Researcher: The target is a YdhG-like domain-containing protein and the binder is an antibody Fv. How does the starting design sit?

Target: MGKSVHDLLYDIRQLGEMQFRIIEAVRAVTMETIAPLEEEVKYGGILFTSGVQFGGVFAYKEHVSVEFSQGAKLDDRYGLLEGTGKGRRHLKLRSLSDISAKKLAFYLPLALQAARNCA

Starting design: VH: QVQLPESGPRLVKPSETLSLTCSVSGESSSSSFNSVTWIRQHPGKGLEWIGNILAYGYTIYSPSLKTRLTISIDTSKNQFYLRLNSATAADTAVYYCARKIKKKISKNTYSLIYYVWGQGTTVTVSS VL: DIVMTQSPLSLPVTPGEPASISCRSSQSLGFQILQQYVDWYLQKPGQSPQLLIYLTSKLASGVPDRFSGSGSGTYFTLKISRVEAEDVGVYYCMQRLGLAITFGQGTKVEIK

Here is the predicted structure of the unmutated complex.
């Protein structure tokens, strides 16, 4: 698509200030927990790659979704992942406090590990 | 190259608010990666994590300090603030701020690899 | 919360001999995951902590190769193959899995 992360974030902010803040916090948490991290705008969101694509973050009208490409294969010990597909799972975030409550920092490294095992 | 001097009053009276500033200079990137971690060390004791502030004011606090603690940022000044209410003698410590170093790996790829620490500032809580 | 427990807390050493410090975490999130997020610091007297090992086993810039780090499960080790006098101080392990940070209690290394 060629759209920059900056340009996408501008659009997301027009959608809602809360969605913008949640996405920025997700990016910060992902950067804190995944090294190295590559970001690419696709499908109206930001895809996360670290040698392999492992997830992404997408803003919607009422929430932000963090998607895990191989979420079905990771250790979901807290039972917080949602989704019914063969591989993809997600976390729905409606506030900044959901980042901590839904254990985003715990799931991100596991999502990367699951994606690497499938590559 | 990154510098994180801590500053603020060196003597704080009991029950007052302990307030510190971390002024970050040197290598700087976009506001999306603008974060600071606060750590303290009591006299003769080990290191204790206080809390973090991440992009756009997202904070994480140590549970033991959470009810008295506020960490904030002024992005226009690249300054980070620590406020600890209702200070007691148990808050006497050296206070550090620290930041993970961002390293550009390629055009759209970054890594936060390790912490750079400030020199620390001693705060004494005493009458 | 992940608690990091160091052993020993005090380590008298003779220069030229090996030394080893261990650190155990209260939680395991998988060997590969936790192994990536443990760092080791040395705090010399009167100084800020300085980084020795990051991401469990990677040697920080300017740190002599007599220092090494490793980890398996909830157990992590810092080794000094031959202690030198300049290695005295307090050693800390630190975990940074997730956003909260916890430190071990510290190990004071001093010359006998």
């Amino acid at each position: 698509m060629g759209k920059s992360v900056h340009d996408l974030l501008y659009d997301i902010r027009q959608l809602g200030e809360m969605q913008f803040r949640i996405i920025e916090a997700v990016r910060a948490v992902t950067m804190e927990t995944i090294a190295p991290l590559e970001e690419e705008v696709k499908y109206g969101g930001i895809l996360f790659t670290s040698g392999v694509q492992f997830g992404g973050v997408f803003a919607y009208k009422e929430h932000v979704s963090v998607e895990f490409s191989q979420g079905a294969k990771l250790d979901d010990r807290y039972g917080l992942l949602e989704g019914t597909g063969k591989g993809r799972r997600h976390l729905k975030l409606r506030s900044l406090s959901d980042i901590s409550a839904k254990k985003l920092a715990f799931y991100l490294p596991l999502a990367l590990q699951a994606a690497r095992n499938c590559a | 190259q990154v510098q994180l001097p801590e500053s603020g009053p060196r003597l704080v009276k009991p029950s007052e608010t302990l307030s510190l500033t971390c002024s970050v200079s040197g290598e700087s990137s976009s506001s999306s990666f603008n974060s600071v971690t606060w750590i303290r060390q009591h006299p003769g004791k080990g290191l204790e994590w206080i809390g973090n502030i991440l992009a756009y004011g997202y904070t994480i606090y140590s549970p033991s300090l959470k009810t008295r603690l506020t960490i904030s940022i002024d992005t226009s000044k690249n300054q980070f603030y620590l406020r600890l209410n209702s200070a007691t003698a148990a808050d006497t410590a050296v206070y550090y701020c620290a930041r993970k170093i961002k390293k550009k790996i390629s055009k759209n790829t970054y890594s936060l690899i390790y912490y750079v620490w400030g020199q620390g500032t001693t705060v004494t809580v005493s009458s | 919360d992940i608690v990091m427990t160091q052993s020993p807390l005090s380590l008298p050493v003779t220069p030229g001999e090996p030394a080893s410090i261990s650190c155990r975490s209260s939680q395991s999130l998988g060997f590969q995951i936790l192994q990536q997020y443990v760092d080791w610091y040395l705090q010399k007297p009167g100084q800020s902590p300085q980084l020795l090992i990051y991401l469990t086993s990677k040697l920080a810039s300017g740190v002599p190769d007599r220092f090494s780090g490793s980890g398996s499960g909830t157990y992590f080790t810092l080794k000094i193959s031959r202690v030198e006098a300049e290695d005295v101080g307090v050693y800390y392990c630190m975990q940074r899995l997730g956003l909260a940070i916890t430190f071990g209690q510290g190990t004071k290394v001093e010359i006998k």

Modeller: All structures and binding effects here are predictions, not experimental findings. Numbering runs sequentially along each chain.

The heavy chain covers the helix around target E24 to E32. Heavy L54, Y56 and Y58 lie along it, heavy F33 and L112 meet target M31, and heavy K100 forms a salt bridge with target E32. Heavy N108 and Y110 pair backbone to backbone with the strand at target E39 and L37. Light Y37 hydrogen-bonds to the backbone of target T33, and light I33 reaches target P109 and Q113.

Researcher: Should I prioritize heavy F33→L + heavy Y58→R + heavy Y110→H when choosing which binders to make?

Modeller: No, predicted binding falls sharply. The original aromatic residues cover target M31 and the hydrophobic patch at target A25, V29 and I99. Arginine may suit that patch poorly, but this candidate has no reliable placement, so its contacts cannot be read.

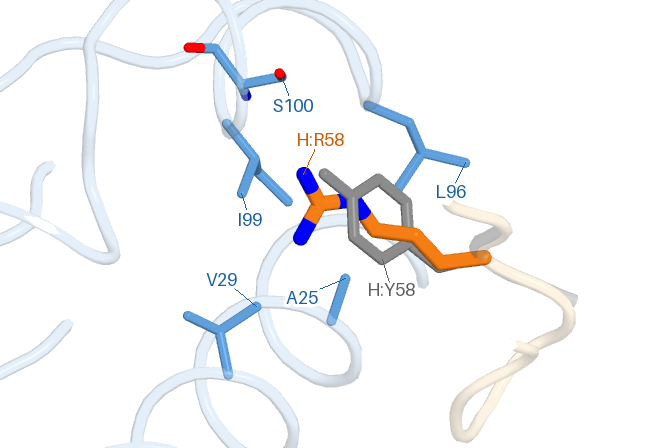
Heavy Y58→R, overlaid on the earlier design's pose near target V29 and I99, with the old side chain gray, the new one orange and target residues blue. Throughout, dashed lines are the polar contacts of just the one model drawn; the description keeps to bonds found in a majority of the models.

Researcher: Would you expect heavy T109→N + heavy L112→V to help this binder engage the target?

Modeller: No, it should hinder engagement. Heavy T109 spans target P36, L37 and E38, whereas asparagine keeps only E38. The shorter valine leaves target M31 and E32 for A35. Reduced coverage at either position could explain the decline.

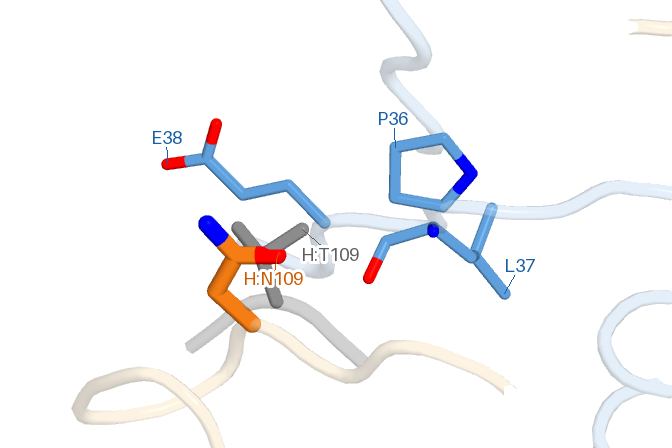
Heavy T109→N beside target P36, L37 and E38.

Researcher: Could heavy L54→Y + light L99→R cost the binder some of its grip?

Modeller: Yes, the predicted grip loosens. Tyrosine keeps the leucine's contacts with target A28 and E32. Arginine gives up target V29 and E32, retains A105 and makes no salt bridge. I suspect the lost hydrophobic contact, though the mutations are not separated.

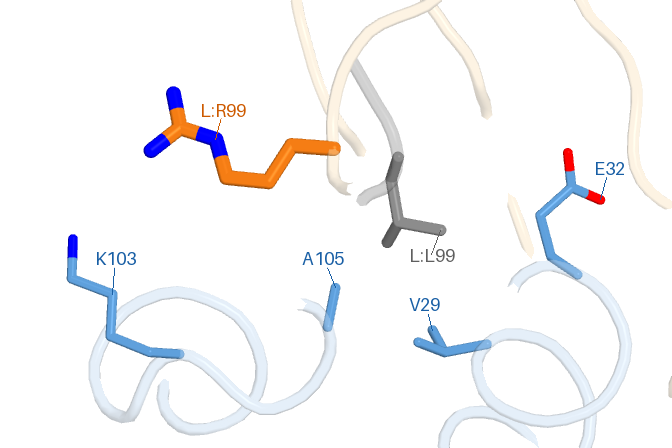
Light L99→R near target V29, E32 and A105.

Researcher: Characterise the effect of heavy F33→P + heavy Y58→E + light Y37→W on binding.

Modeller: Unfavourable: modelled binding suffers. Proline loses target M31, and glutamate leaves the hydrophobic patch for target S100. Tryptophan, lacking the tyrosine hydroxyl, trades the hydrogen bond to target T33 for contact with I34 and A35. Any of these losses might matter.

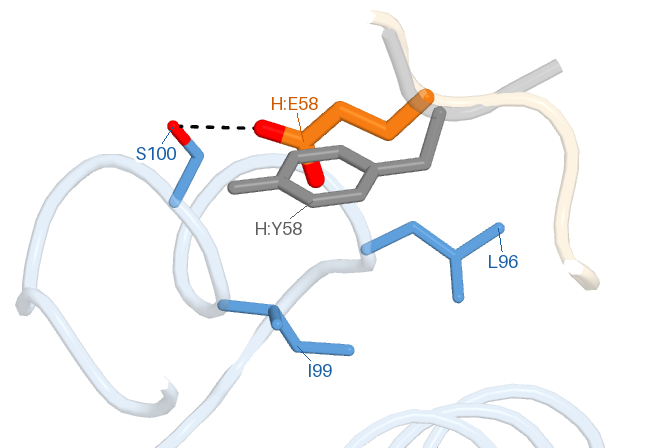
Heavy Y58→E near target L96, I99 and S100, with the old binder overlaid on the new pose.

Researcher: Is heavy Y56→L + heavy Y110→I + heavy Y115→V worth prioritizing?

Modeller: There is no particular reason to; predicted binding is about unchanged, so the starting design stays. Leucine still touches target E24 but loses the hydrogen bond to it and the contact with target F20. Isoleucine preserves both the contact with target M31 and the backbone pairing with L37, suggesting that no ring is needed there. Heavy position 115 has no lasting contact either way.

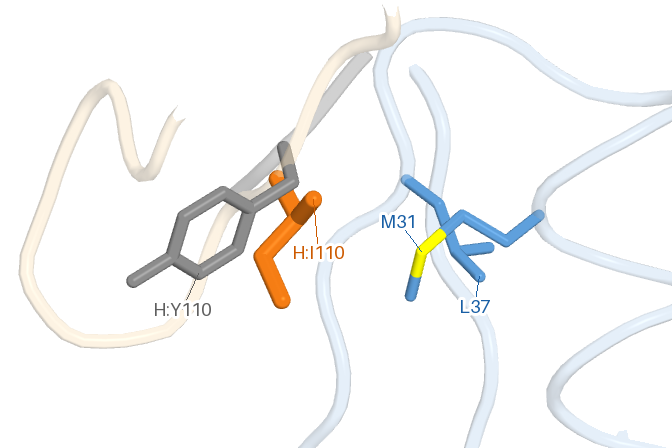
Heavy Y110→I beside target M31 and L37.

Researcher: Would you expect heavy F33→M + light I33→P to help?

Modeller: Yes, it should help greatly. This becomes the best design so far, and both mutations carry forward. Methionine keeps target M31 and adds A28, perhaps because a flexible chain follows the helix better than a rigid ring. Heavy Y58 also gains a hydrogen bond to target S100. Proline gives up the isoleucine's contacts with target P109 and Q113. It might steady its loop, but neither mutation can take sole credit.

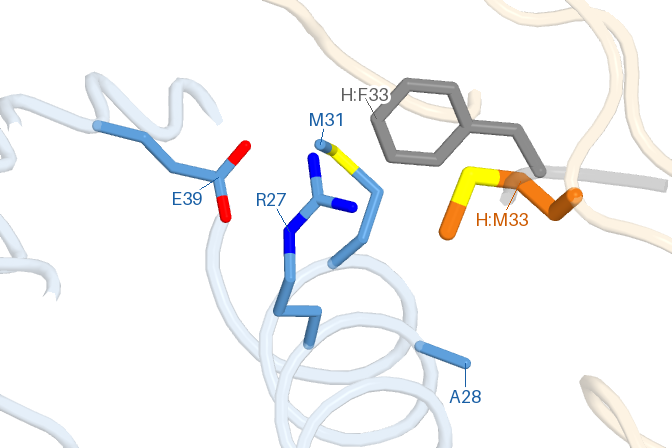
Heavy F33→M near target R27, A28 and M31.

Researcher: Could heavy L54→F + heavy N108→R weaken the grip?

Modeller: Yes, the predicted grip is far looser than in the best design so far. Phenylalanine keeps target A28 and E32 but loses V29. Arginine retains the backbone bond to target E39 and adds salt bridges to E38 and E40. The contacts do not explain so large a drop, although exposed salt bridges often gain little because water competes for the charges.

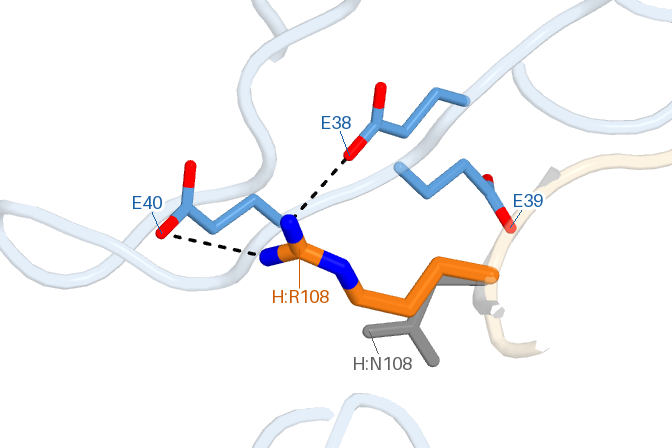
Heavy N108→R beside target E38, E39 and E40.

Researcher: How would you characterise heavy S32→N + heavy S35→I + light F31→L?

Modeller: Favourable: predicted binding improves, and all three carry forward into the new best design so far. Heavy S35 has no stable contact by this stage, whereas isoleucine reaches target A28. Heavy position 32 stays off the target. Light F31 covers target P109, L110 and Q113, and leucine keeps only L110.

Light R96 gains a salt bridge and a hydrogen bond to the backbone of target E32. Better contact along the central helix may be the reason, despite heavy K102 now lying near the similarly charged target R27.

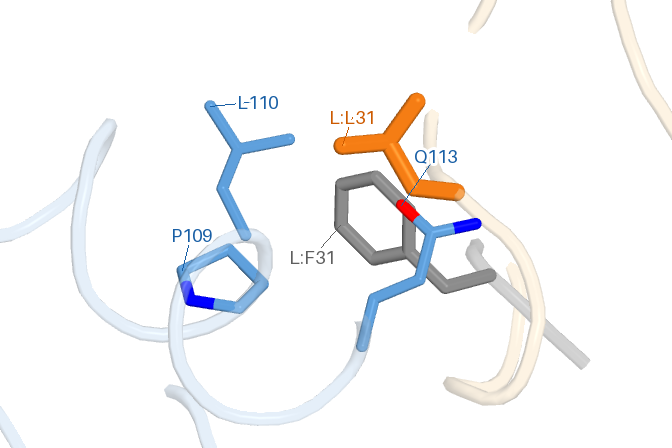
Light F31→L near target P109, L110 and Q113.

Researcher: Should I prioritize heavy Y58→F + heavy S111→G?

Modeller: No, computed binding falls steeply against the best design so far. Phenylalanine still covers target A25, V29, L96 and I99 but cannot hydrogen-bond to S100. Glycine, like serine, only grazes target A35 and P36, and may loosen the loop. Heavy I35 also loses target A28. The hydroxyl at heavy 58 may matter, but it is not removed alone.

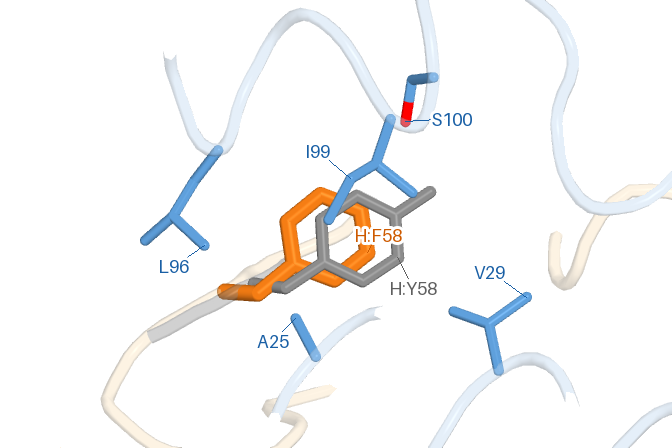
Heavy Y58→F near target V29, L96, I99 and S100.

Researcher: Would heavy A55→G + heavy G57→A + heavy Y110→T help engagement?

Modeller: No, I expect it to hinder engagement. Heavy A55 rests against target E24 and A25, which glycine only brushes. Alanine at heavy 57 makes only faint contact with target R21 and L96. Threonine loses target M31 and the backbone pairing with L37. Since isoleucine keeps both, heavy 110 may need a larger hydrophobic side chain.

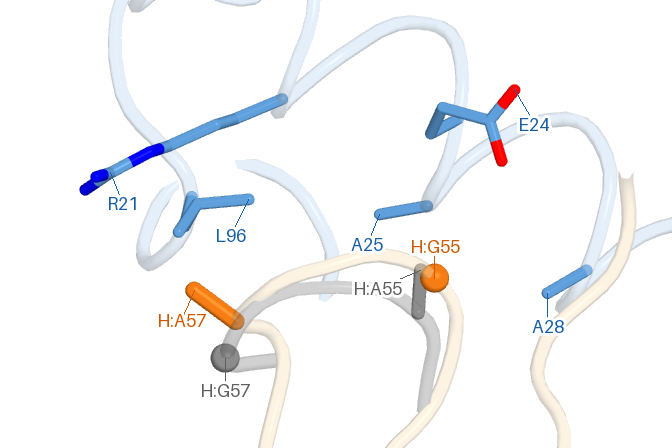
Heavy A55→G + heavy G57→A near target R21, E24, A25 and L96.

Researcher: Could heavy K100→H + heavy N108→K cost some grip?

Modeller: Yes, the modelled grip loosens greatly. Histidine, usually uncharged, replaces the salt bridge to target E32 with a hydrogen bond. Lysine at heavy 108 keeps the backbone pairing and adds a salt bridge to target E40, while heavy Y58 slips off target A25 and V29. A charge pair at the edge seemingly cannot make up for these central losses.

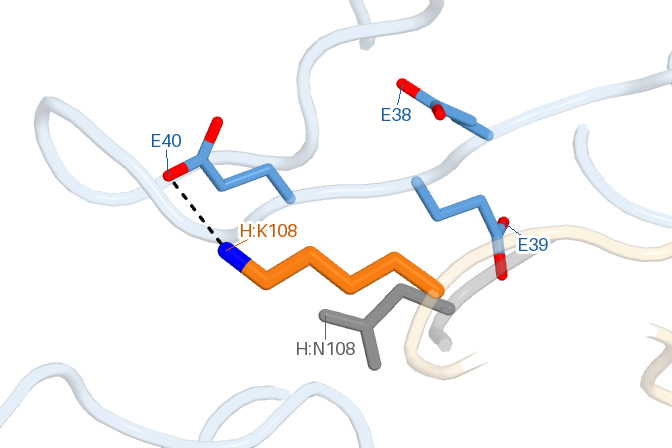
Heavy N108→K beside target E38, E39 and E40.

Researcher: Characterise the effect of light L34→I + light Y37→N.

Modeller: Strongly unfavourable: predicted binding suffers badly. Light position 34 is marginal either way, shifting from target P109 and L112 to T33 and I34. Asparagine loses the tyrosine's contact and hydrogen bond with target T33, probably because it is too short. Light R96 also loses its bond to the backbone of target E32.

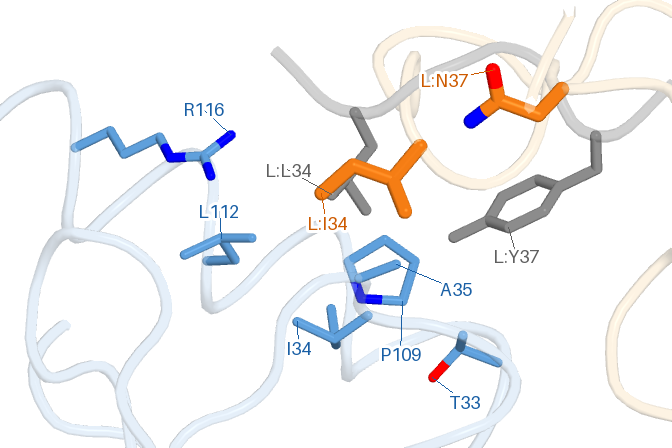
Light L34→I + light Y37→N near target T33, I34, P109 and L112.

Researcher: Should heavy K100→N + heavy L112→V + light P33→Q be a priority?

Modeller: No, predicted binding drops a long way. Neutral asparagine only skims target E32 and loses the salt bridge. Valine keeps target M31 and E32 in this candidate. Light P33 now rests on target Q113, which glutamine merely grazes. The missing charge is a plausible cause, consistent with the histidine candidate.

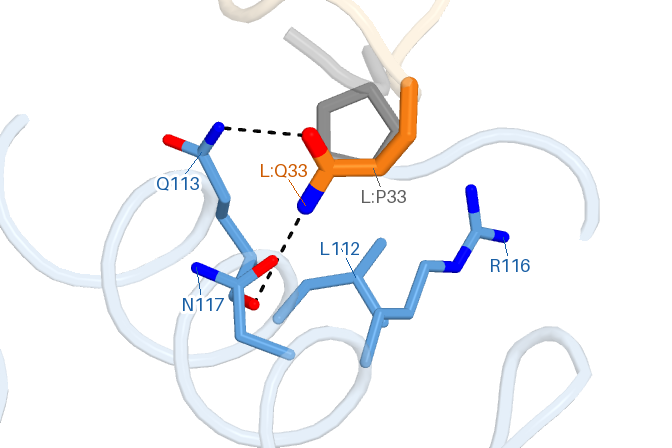
Light P33→Q near target L112, Q113 and N117.

Researcher: Would you expect heavy I35→V + heavy A55→T + heavy L112→P to help?

Modeller: No, it should hinder engagement severely. None of the new residues holds a lasting contact, where their predecessors meet target A28, E24 and A25, and M31 and E32, respectively. Light R96 also loses its bonds to target E32. Proline may distort the loop, though the causes cannot be separated.

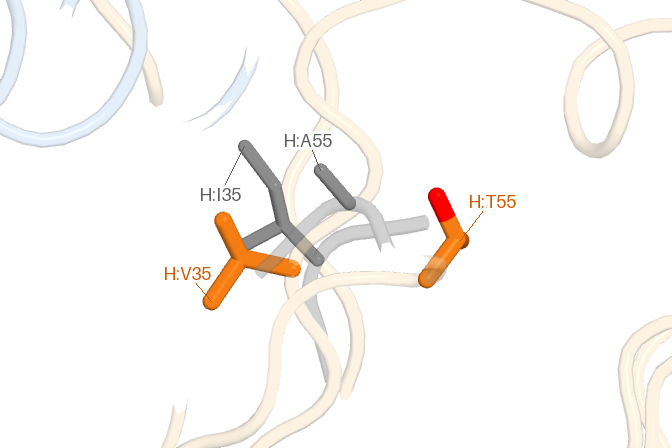
Heavy A55→T + heavy I35→V, with the old binder overlaid on the new pose and no target residue close enough to draw.

Researcher: Which design is best overall?

Modeller: The one carrying heavy S32→N + heavy F33→M + heavy S35→I + light F31→L + light I33→P. It is predicted to bind far better than the start, with a confidently modelled interface.

Final design: VH: QVQLPESGPRLVKPSETLSLTCSVSGESSSSNMNIVTWIRQHPGKGLEWIGNILAYGYTIYSPSLKTRLTISIDTSKNQFYLRLNSATAADTAVYYCARKIKKKISKNTYSLIYYVWGQGTTVTVSS VL: DIVMTQSPLSLPVTPGEPASISCRSSQSLGLQPLQQYVDWYLQKPGQSPQLLIYLTSKLASGVPDRFSGSGSGTYFTLKISRVEAEDVGVYYCMQRLGLAITFGQGTKVEIK

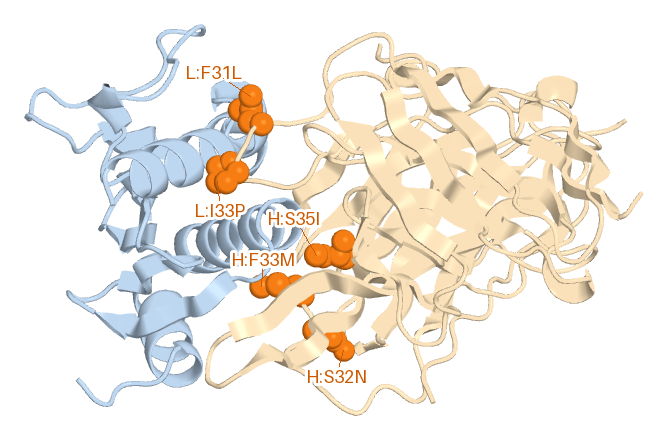
The whole final complex, with the target pale blue, the binder pale orange and side chains that differ from the start as orange spheres.

Researcher: What does this target want from a binder?

Modeller: The predictions favor close hydrophobic coverage of target A25, A28, V29 and M31, supplied by heavy M33, I35, L54, A55 and L112 and light L99. They favor positive charge at target E32, from heavy K100 and light R96. They also favor tyrosines that combine surface contact with a hydrogen bond: heavy Y58 to target S100, and light Y37 to the backbone of target T33. Along the target strand, they favor backbone pairing through heavy 108 and 110, with tyrosine or isoleucine at 110.

Because the mutations come in groups, the cautions are inferences. The predictions argue against charges at heavy 58 or light 99, aromatic rings at heavy 54, valine or proline at heavy 112, and giving up heavy K100 or light Y37. Nor do they reward adding positive charge at heavy 108 to reach the target's outlying glutamates.